# Fitting a minibinder to a DUF6985 protein

A lone arginine sits amid a run of acidic residues at the binding site of the target, a DUF6985 domain-containing protein from Clostridium estertheticum subsp. estertheticum.

Target sequence: MKKIVDSVFGELKYELGWRKIYNINIFGCNNDVILIVDGEENREIMEEQREIFLEFDKNKKKFLNIAEENLFKYYVNNLDEIRDYIDKSEWDDLAPQITNRNQLSRILTPCEVIIPNFMEEGSVVFAIAFNNTWQEEHTLVIKFENDSIEIGSEDIIL

Starting 75-residue minibinder: QKESIEDNYGKFAEKIKEIYLKLKEKANSGDKKAKIKRMEDSLKTVNDPKTSPKDKKEAYSKLFRLARVLARQLR

Backbone model:
């Protein structure tokens, strides 16, 4: 397992991307997640990736508040579709109706913050991935790209 | 020259190919198999001598992202 010490990220370990433990507070809960800096073991981390992380980390509360609001709207607006493949007896456990964003902590658990390496010129891109209770094979991902937000499966960060 | 960009991609392409084979053995759903197929397409692109250096870099990076996502799905 290759290790490096980066001037911005600190100590990172390579396992299909550069990784460290990182804390975020979302939906009223502190979570240790995996910060993933995409890349190959023999390539240097991009300066753009450092700049994006510094911007995220400096404005962490702002970005996490935006994530909470948009994930809440997404869940409420798509609940019928989420429930389509779940037995009714499991709805209250796996896909409950909710009335406030903090209730998402029971069904969404953050697992990764991702700094991708496919940035186009001038683009600021990062994402937060969540385990969810209704589709265990997939993560729910919120991707920030400049002033835009996209929510979907892990496919949106490939 | 000790390690050119192309030499590094070849070395890491072999490493990612070993990972691909392990993931392919474990892929047990339609979505995981579709991602395996996408890895196969990227491997083909990386290994094609006609592929431009830019396209090899993009395909190589996508291989690692697909591997990361699949490895997570299979845990």
């Amino acid at each position: 397992m290759k290790k490096i010490v980066d001037s911005v990220f600190g100590e990172l370990k390579y396992e299909l991307g550069w990784r460290k433990i990182y804390n975020i507070n979302i939906f009223g809960c502190n979570n240790d997640v995996i910060l993933i800096v995409d890349g190959e073991e023999n390539r240097e981390i991009m300066e753009e990736q450092r700049e994006i992380f510094l911007e995220f980390d400096k404005n962490k509360k702002k970005f996490l508040n935006i994530a909470e609001e948009n994930l809440f709207k997404y869940y409420v607006n798509n609940l019928d579709e989420i429930r389509d493949y779940i037995d009714k007896s499991e709805w209250d456990d796996l896909a409950p109706q909710i009335t406030n964003r903090n209730q998402l902590s029971r069904i969404l658990t953050p697992c990764e913050v991702i700094i991708p390496n496919f940035m186009e010129e001038g683009s600021v891109v990062f994402a937060i991935a969540f385990n969810n209770t209704w589709q265990e094979e997939h993560t729910l991902v919120i991707k920030f790209e400049n002033d835009s937000i996209e929510i979907g499966s892990e496919d949106i960060i490939l | 020259q000790k390690e050119s960009i192309e030499d590094n991609y070849g070395k890491f392409a072999e490493k990612i190919k070993e990972i691909y084979l392990k993931l392919k053995e474990k892929a047990n759903s339609g979505d995981k198999k579709a991602k395996i197929k996408r890895m196969e397409d990227s491997l083909k692109t990386v290994n094609d001598p006609k592929t431009s250096p830019k396209d090899k870099k993009e395909a190589y990076s996508k291989l690692f992202r697909l591997a990361r996502v699949l490895a997570r799905q299979l845990r």

All structures and binding outcomes here are computed, not measured. Each step makes substitutions in the current lead, the best design so far. Residues belong to the binder unless marked as the target's.

## Step 1: F64M

F64, in helix 3, rests against target L16 and E40. Is F64M a neutral change for binding?

Result: No, it is predicted to be detrimental. Methionine keeps target L16 but loses target E40, suggesting that the broad ring spans them better.

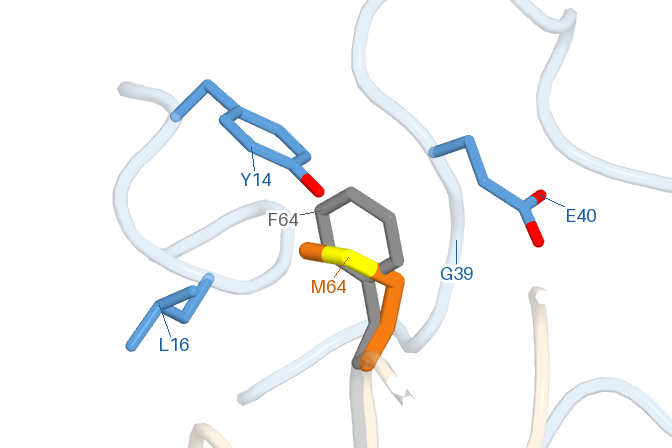
F64M, with the old side chain gray, the new one orange, and target Y14, L16, G39 and E40 blue. The close-ups each come from a single predicted structure, whose polar contacts are dashed; the text follows the consensus of the predictions, so the two can differ.

## Step 2: N8R

Loop residue N8 touches target N42. Does N8R help or hurt?

Result: It hurts predicted binding badly. The arginine lies against target R43, while Y60 and S61 lose target E40. Repulsion between the positive charges may shift the binder.

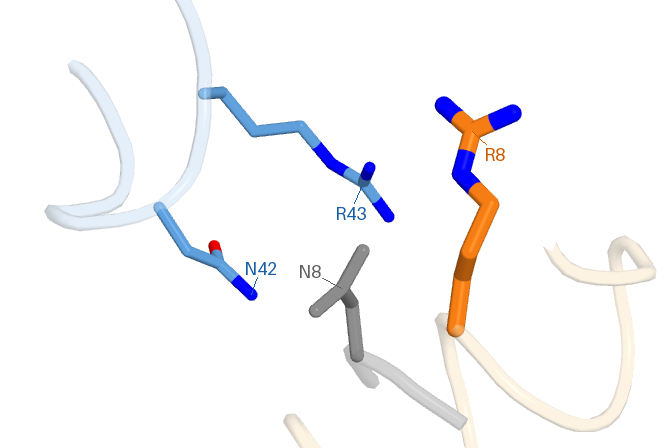
N8R beside target N42 and R43.

## Step 3: L66G

L66, in helix 3, meets target L158. Does L66G tend to improve or spoil binding?

Result: It is expected to spoil it severely. No reliable bound arrangement emerges. Glycine removes the hydrophobic side chain and probably destabilizes the helix.

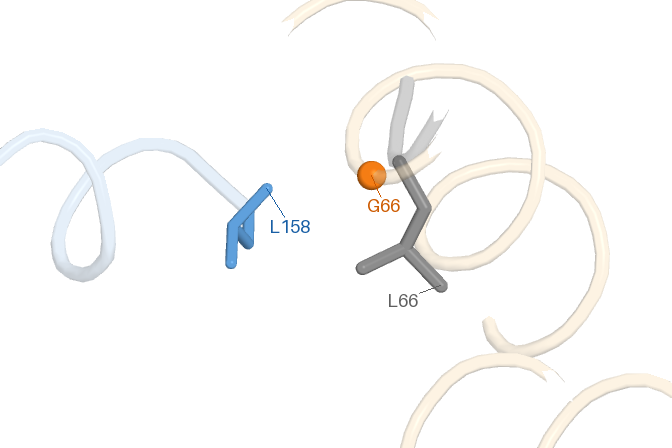
L66G beside target L158.

## Step 4: K32Y

K32, in helix 2, lies against target E137. What verdict does K32Y earn?

Result: Very unfavourable; predicted binding falls sharply. The binder's placement becomes uncertain. A flexible, positive lysine plausibly suits this acidic neighbour better than a bulky, neutral ring.

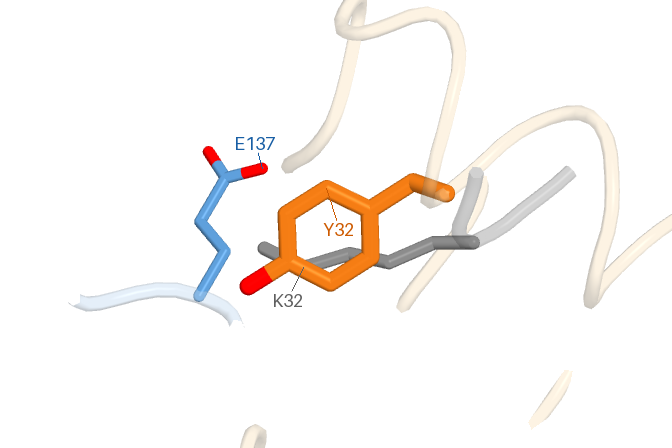
K32Y near target E137.

## Step 5: Y9F

Y9, in helix 1, leans on target R43. Is Y9F neutral?

Result: No, it is predicted to be highly detrimental. Phenylalanine finds no lasting partner, and R75 loses its salt bridge to target E15. The missing hydroxyl suggests that a polar oxygen matters near target R43.

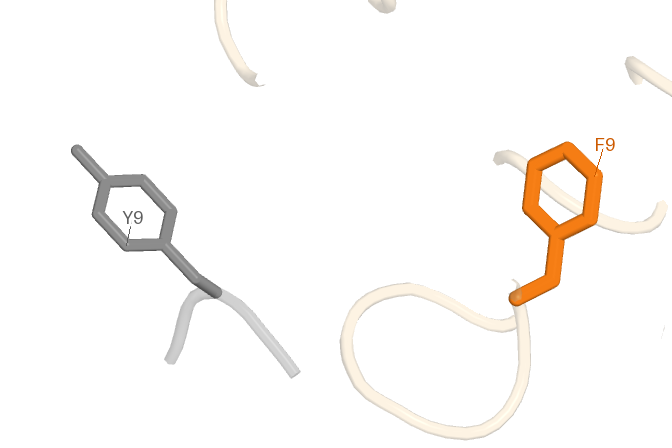
Y9F, with the old binder laid onto the new pose and no target residue near enough to draw.

## Step 6: N8H and L66H

N8 touches target N42, and L66 meets target L158. Do N8H and L66H together help or hurt?

Result: They hurt modelled binding greatly. H8 moves to target R43, H66 keeps target L158, and S61 and F64 lose target E40. Disturbing those contacts may be the cost, but neither substitution can be blamed alone.

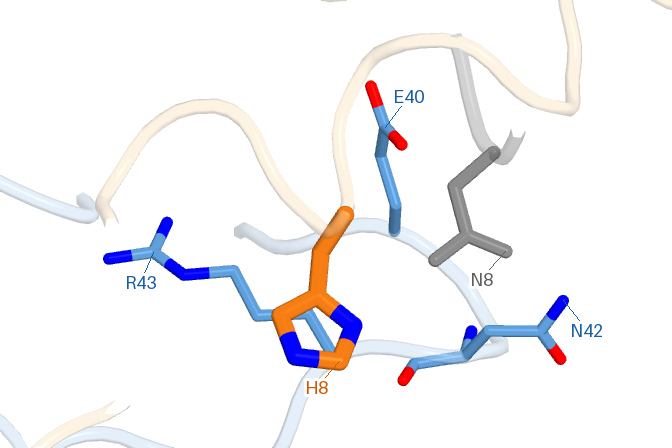
N8H near target E40, N42 and R43, with the old binder laid onto the new pose.

## Step 7: D31N and R72I

D31, in helix 2, touches target H138 near the similarly negative target E154 and D155. R72, in helix 3, forms a salt bridge with target E112, hydrogen-bonds to target N131 and touches target T139. Do D31N and R72I improve or spoil binding?

Result: They are predicted to spoil it severely. No dependable complex forms. Losing arginine's polar contacts may outweigh any relief of repulsion, though the substitutions are not tested separately.

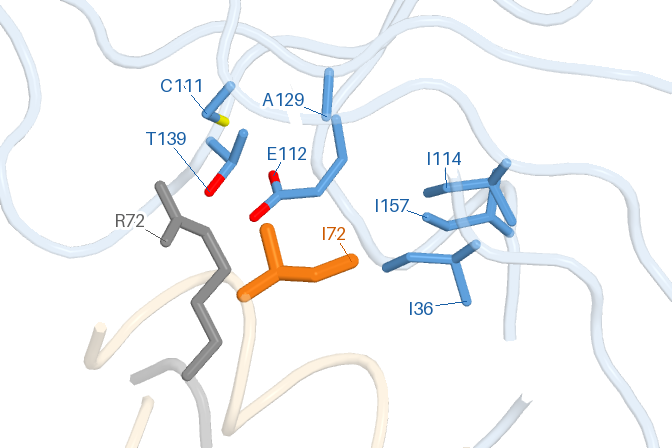
R72I among target residues including E112, I114 and T139.

## Step 8: R68K

R68, in helix 3, lies along target L16 and I36 and forms a salt bridge with target D38. What is the verdict on R68K?

Result: Very unfavourable; predicted binding drops steeply. The binder cannot be placed with confidence. Lysine keeps the charge, so arginine's reach and flat, hydrogen-bonding tip probably matter.

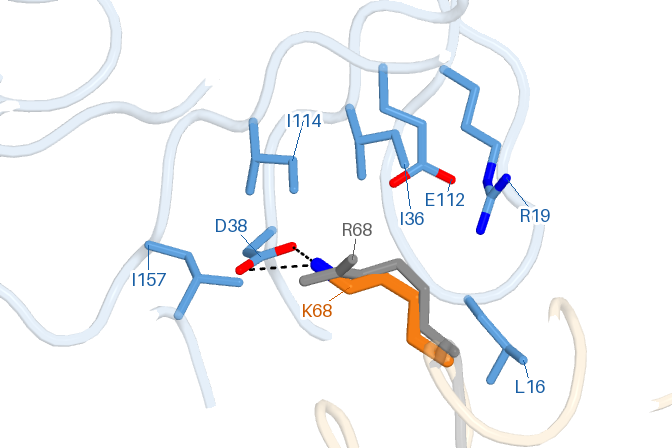
R68K among target residues including L16, I36 and D38.

## Step 9: Y60V

Y60, in helix 3, rests on target E40. Is Y60V neutral for binding?

Result: No, it is predicted to be beneficial, and Y60V is carried forward in the current lead. Valine keeps the contact, and F12 gains target E40 and R43, although R75 loses its bridge to target E15. A smaller side chain may let helix 1 settle against this target loop.

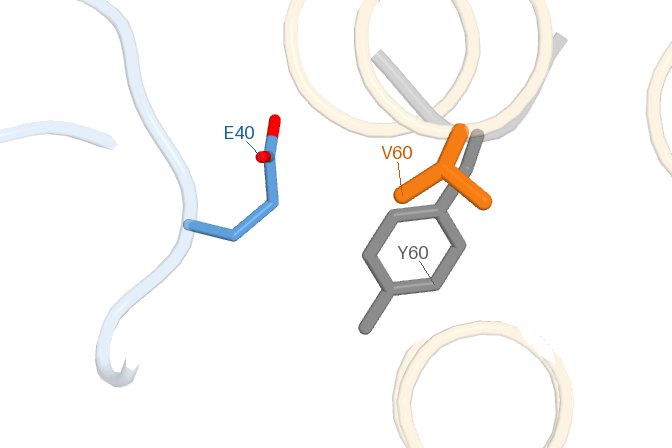
Y60V beside target E40.

## Step 10: S61L

S61, in helix 3, hydrogen-bonds to target E40. Does S61L help or hurt?

Result: It hurts predicted binding badly. Leucine touches target E40, N117 and M119 but cannot make the hydrogen bond. This spot seems to need something small and polar.

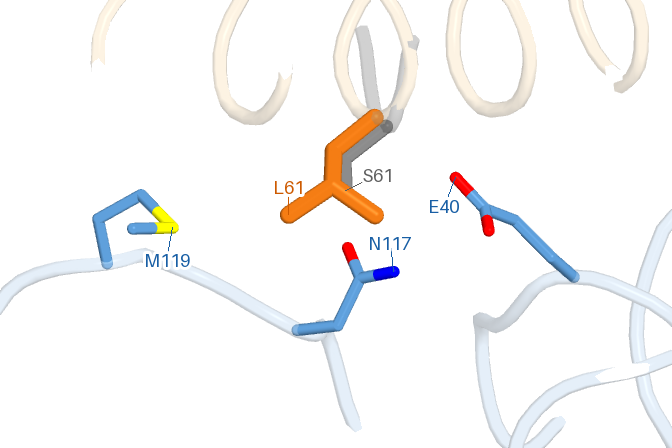
S61L with target E40, N117 and M119.

## Step 11: F12Y and R65Q

F12, in helix 1, contacts target E40, N42 and R43. R65, in helix 3, lies against target D38, F118 and L158 and hydrogen-bonds to target N117. Do F12Y and R65Q tend to improve or spoil binding?

Result: They are expected to spoil it. Q65 retains only the hydrogen bond, and Y12 loses target R43. Reduced packing is a likely cause, and either substitution could contribute.

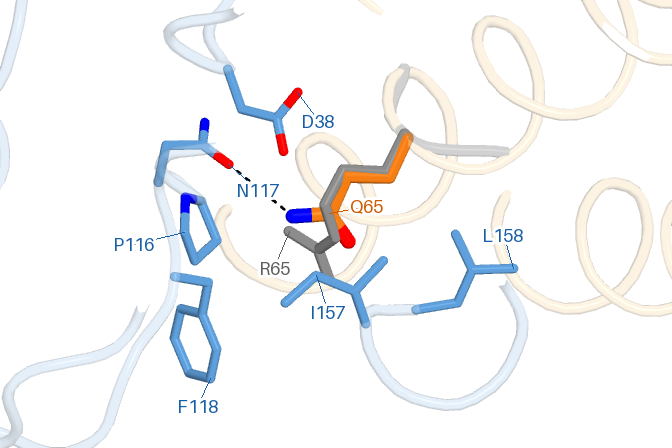
R65Q among target residues including D38, N117, F118 and L158.

## Step 12: K15L

K15, in helix 1, forms a salt bridge with target E41. What verdict does K15L get?

Result: Neutral; predicted binding is about flat, and K15 stays. Leucine makes no persistent contact, so the bridge appears to contribute little.

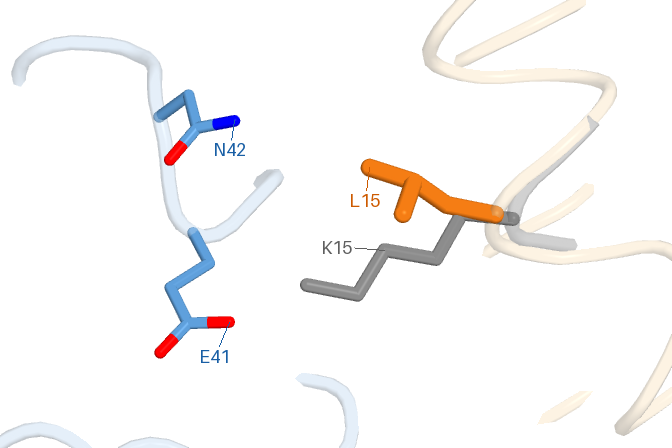
K15L near target E41 and N42.

## Step 13: Q73I

Q73, in helix 3, hydrogen-bonds to target E154 and the backbone of target E137. Is Q73I a neutral change?

Result: No, it is detrimental in the prediction. Isoleucine only grazes those residues, and its inability to form side-chain hydrogen bonds probably explains the decline.

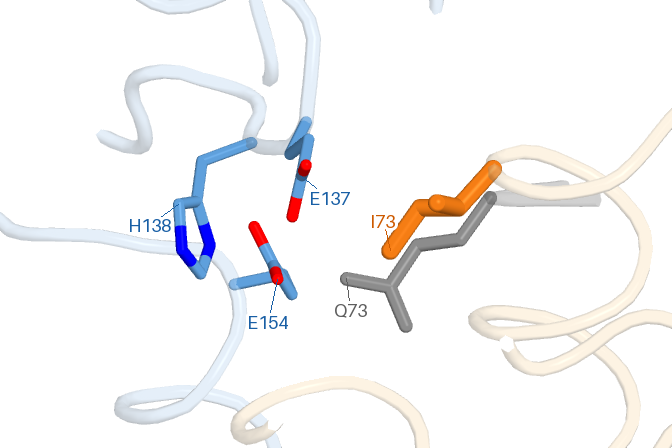
Q73I with target E137, H138 and E154.

## Step 14: V60F

The current lead's V60 touches target E40. Does V60F help or hurt?

Result: It hurts modelled binding. Phenylalanine keeps that contact, but F12 trades target E40 and R43 for target E41. As with tyrosine, a ring at position 60 seems to hinder F12's approach.

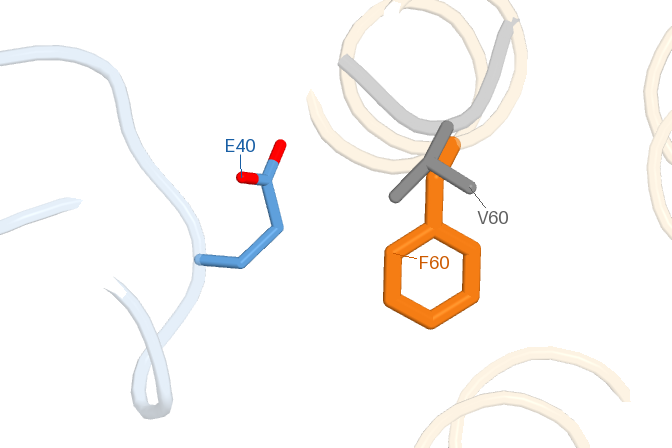
V60F beside target E40.

## Step 15: V69L

V69, in helix 3, nestles against target E154 and L158. Does V69L improve or spoil binding?

Result: It is predicted to spoil it severely. Leucine keeps the same partners, while K32 loses target E137. Crowding is possible, but the contacts do not explain so large a drop.

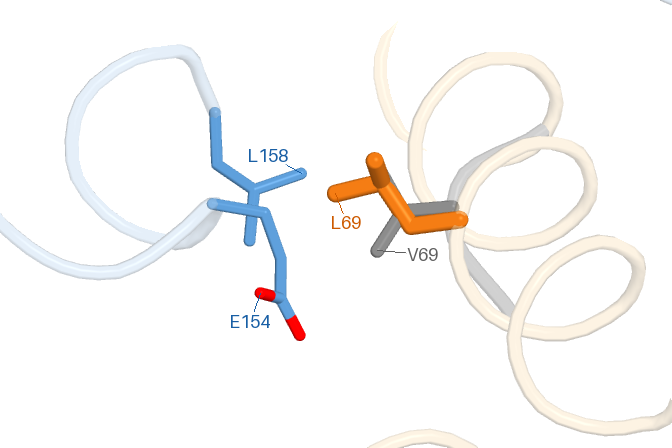
V69L with target E154 and L158.

## Step 16: L66V

L66 rests against target L158. What is the verdict on L66V?

Result: Neutral; computed binding is roughly unchanged, and L66 stays. Valine preserves the contact, amid gains and losses elsewhere. Unlike glycine, it apparently offers enough hydrophobic surface.

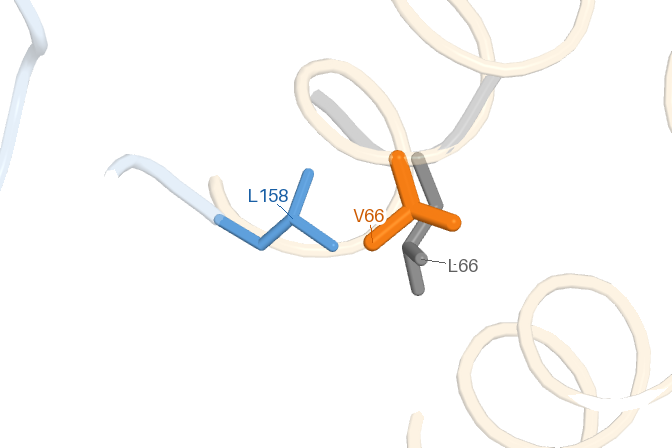
L66V beside target L158.

## Step 17: Y9D and K57H

Y9 leans on target R43, while K57, in helix 3, has no lasting target partner. Are Y9D and K57H together neutral?

Result: No, they are predicted to be beneficial, and both join the current lead. D9 forms a salt bridge with target R43, while H57 hydrogen-bonds to that arginine and rests against it and target M119. Surrounding the arginine with polar partners probably helps, but neither substitution earns the credit alone.

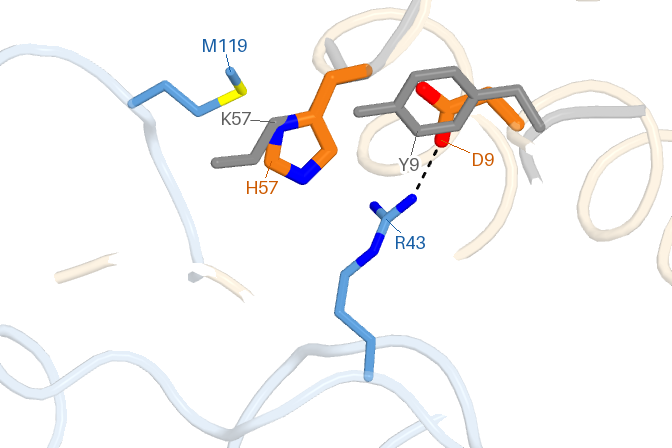
Y9D and K57H with target R43 and M119.

## Which design comes out best?

The best design carries Y9D, K57H and Y60V. It is predicted to bind better than the start, with a confidently modelled interface.

Final sequence: QKESIEDNDGKFAEKIKEIYLKLKEKANSGDKKAKIKRMEDSLKTVNDPKTSPKDKHEAVSKLFRLARVLARQLR

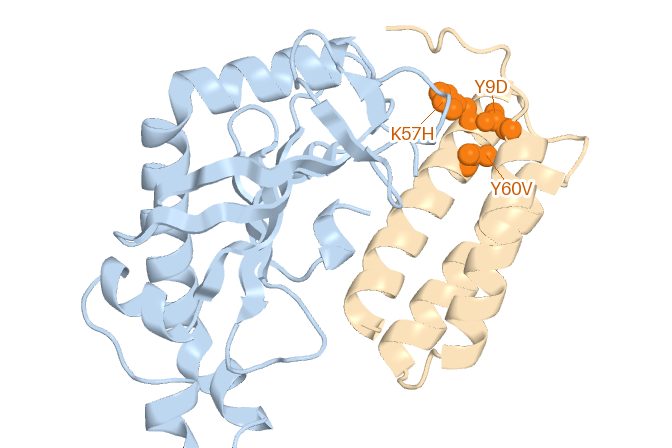
The final complex, with the target pale blue, the binder pale orange and the substituted side chains as orange spheres.

## What does this target want from a binder?

The predictions favour an interface carried by helix 3. They prefer arginine at 68 for target D38, an aromatic ring at 64, and leucine or valine at 66 with compact valine at 69 against target L158. Hydrogen-bonding S61 and Q73 are favoured too, as is helix 2's positive K32 beside target E137. R65 and R72 look worth keeping, though that evidence comes from paired substitutions.

Around target E40 and R43, the predictions favour a small valine at 60, and aspartate at 9 together with histidine at 57. They argue against a positive charge at 8, phenylalanine at 9, rings at 32 or 60, glycine at 66, and hydrophobic replacements at 61 or 73. Even the mild-looking R68K and V69L carry large predicted costs.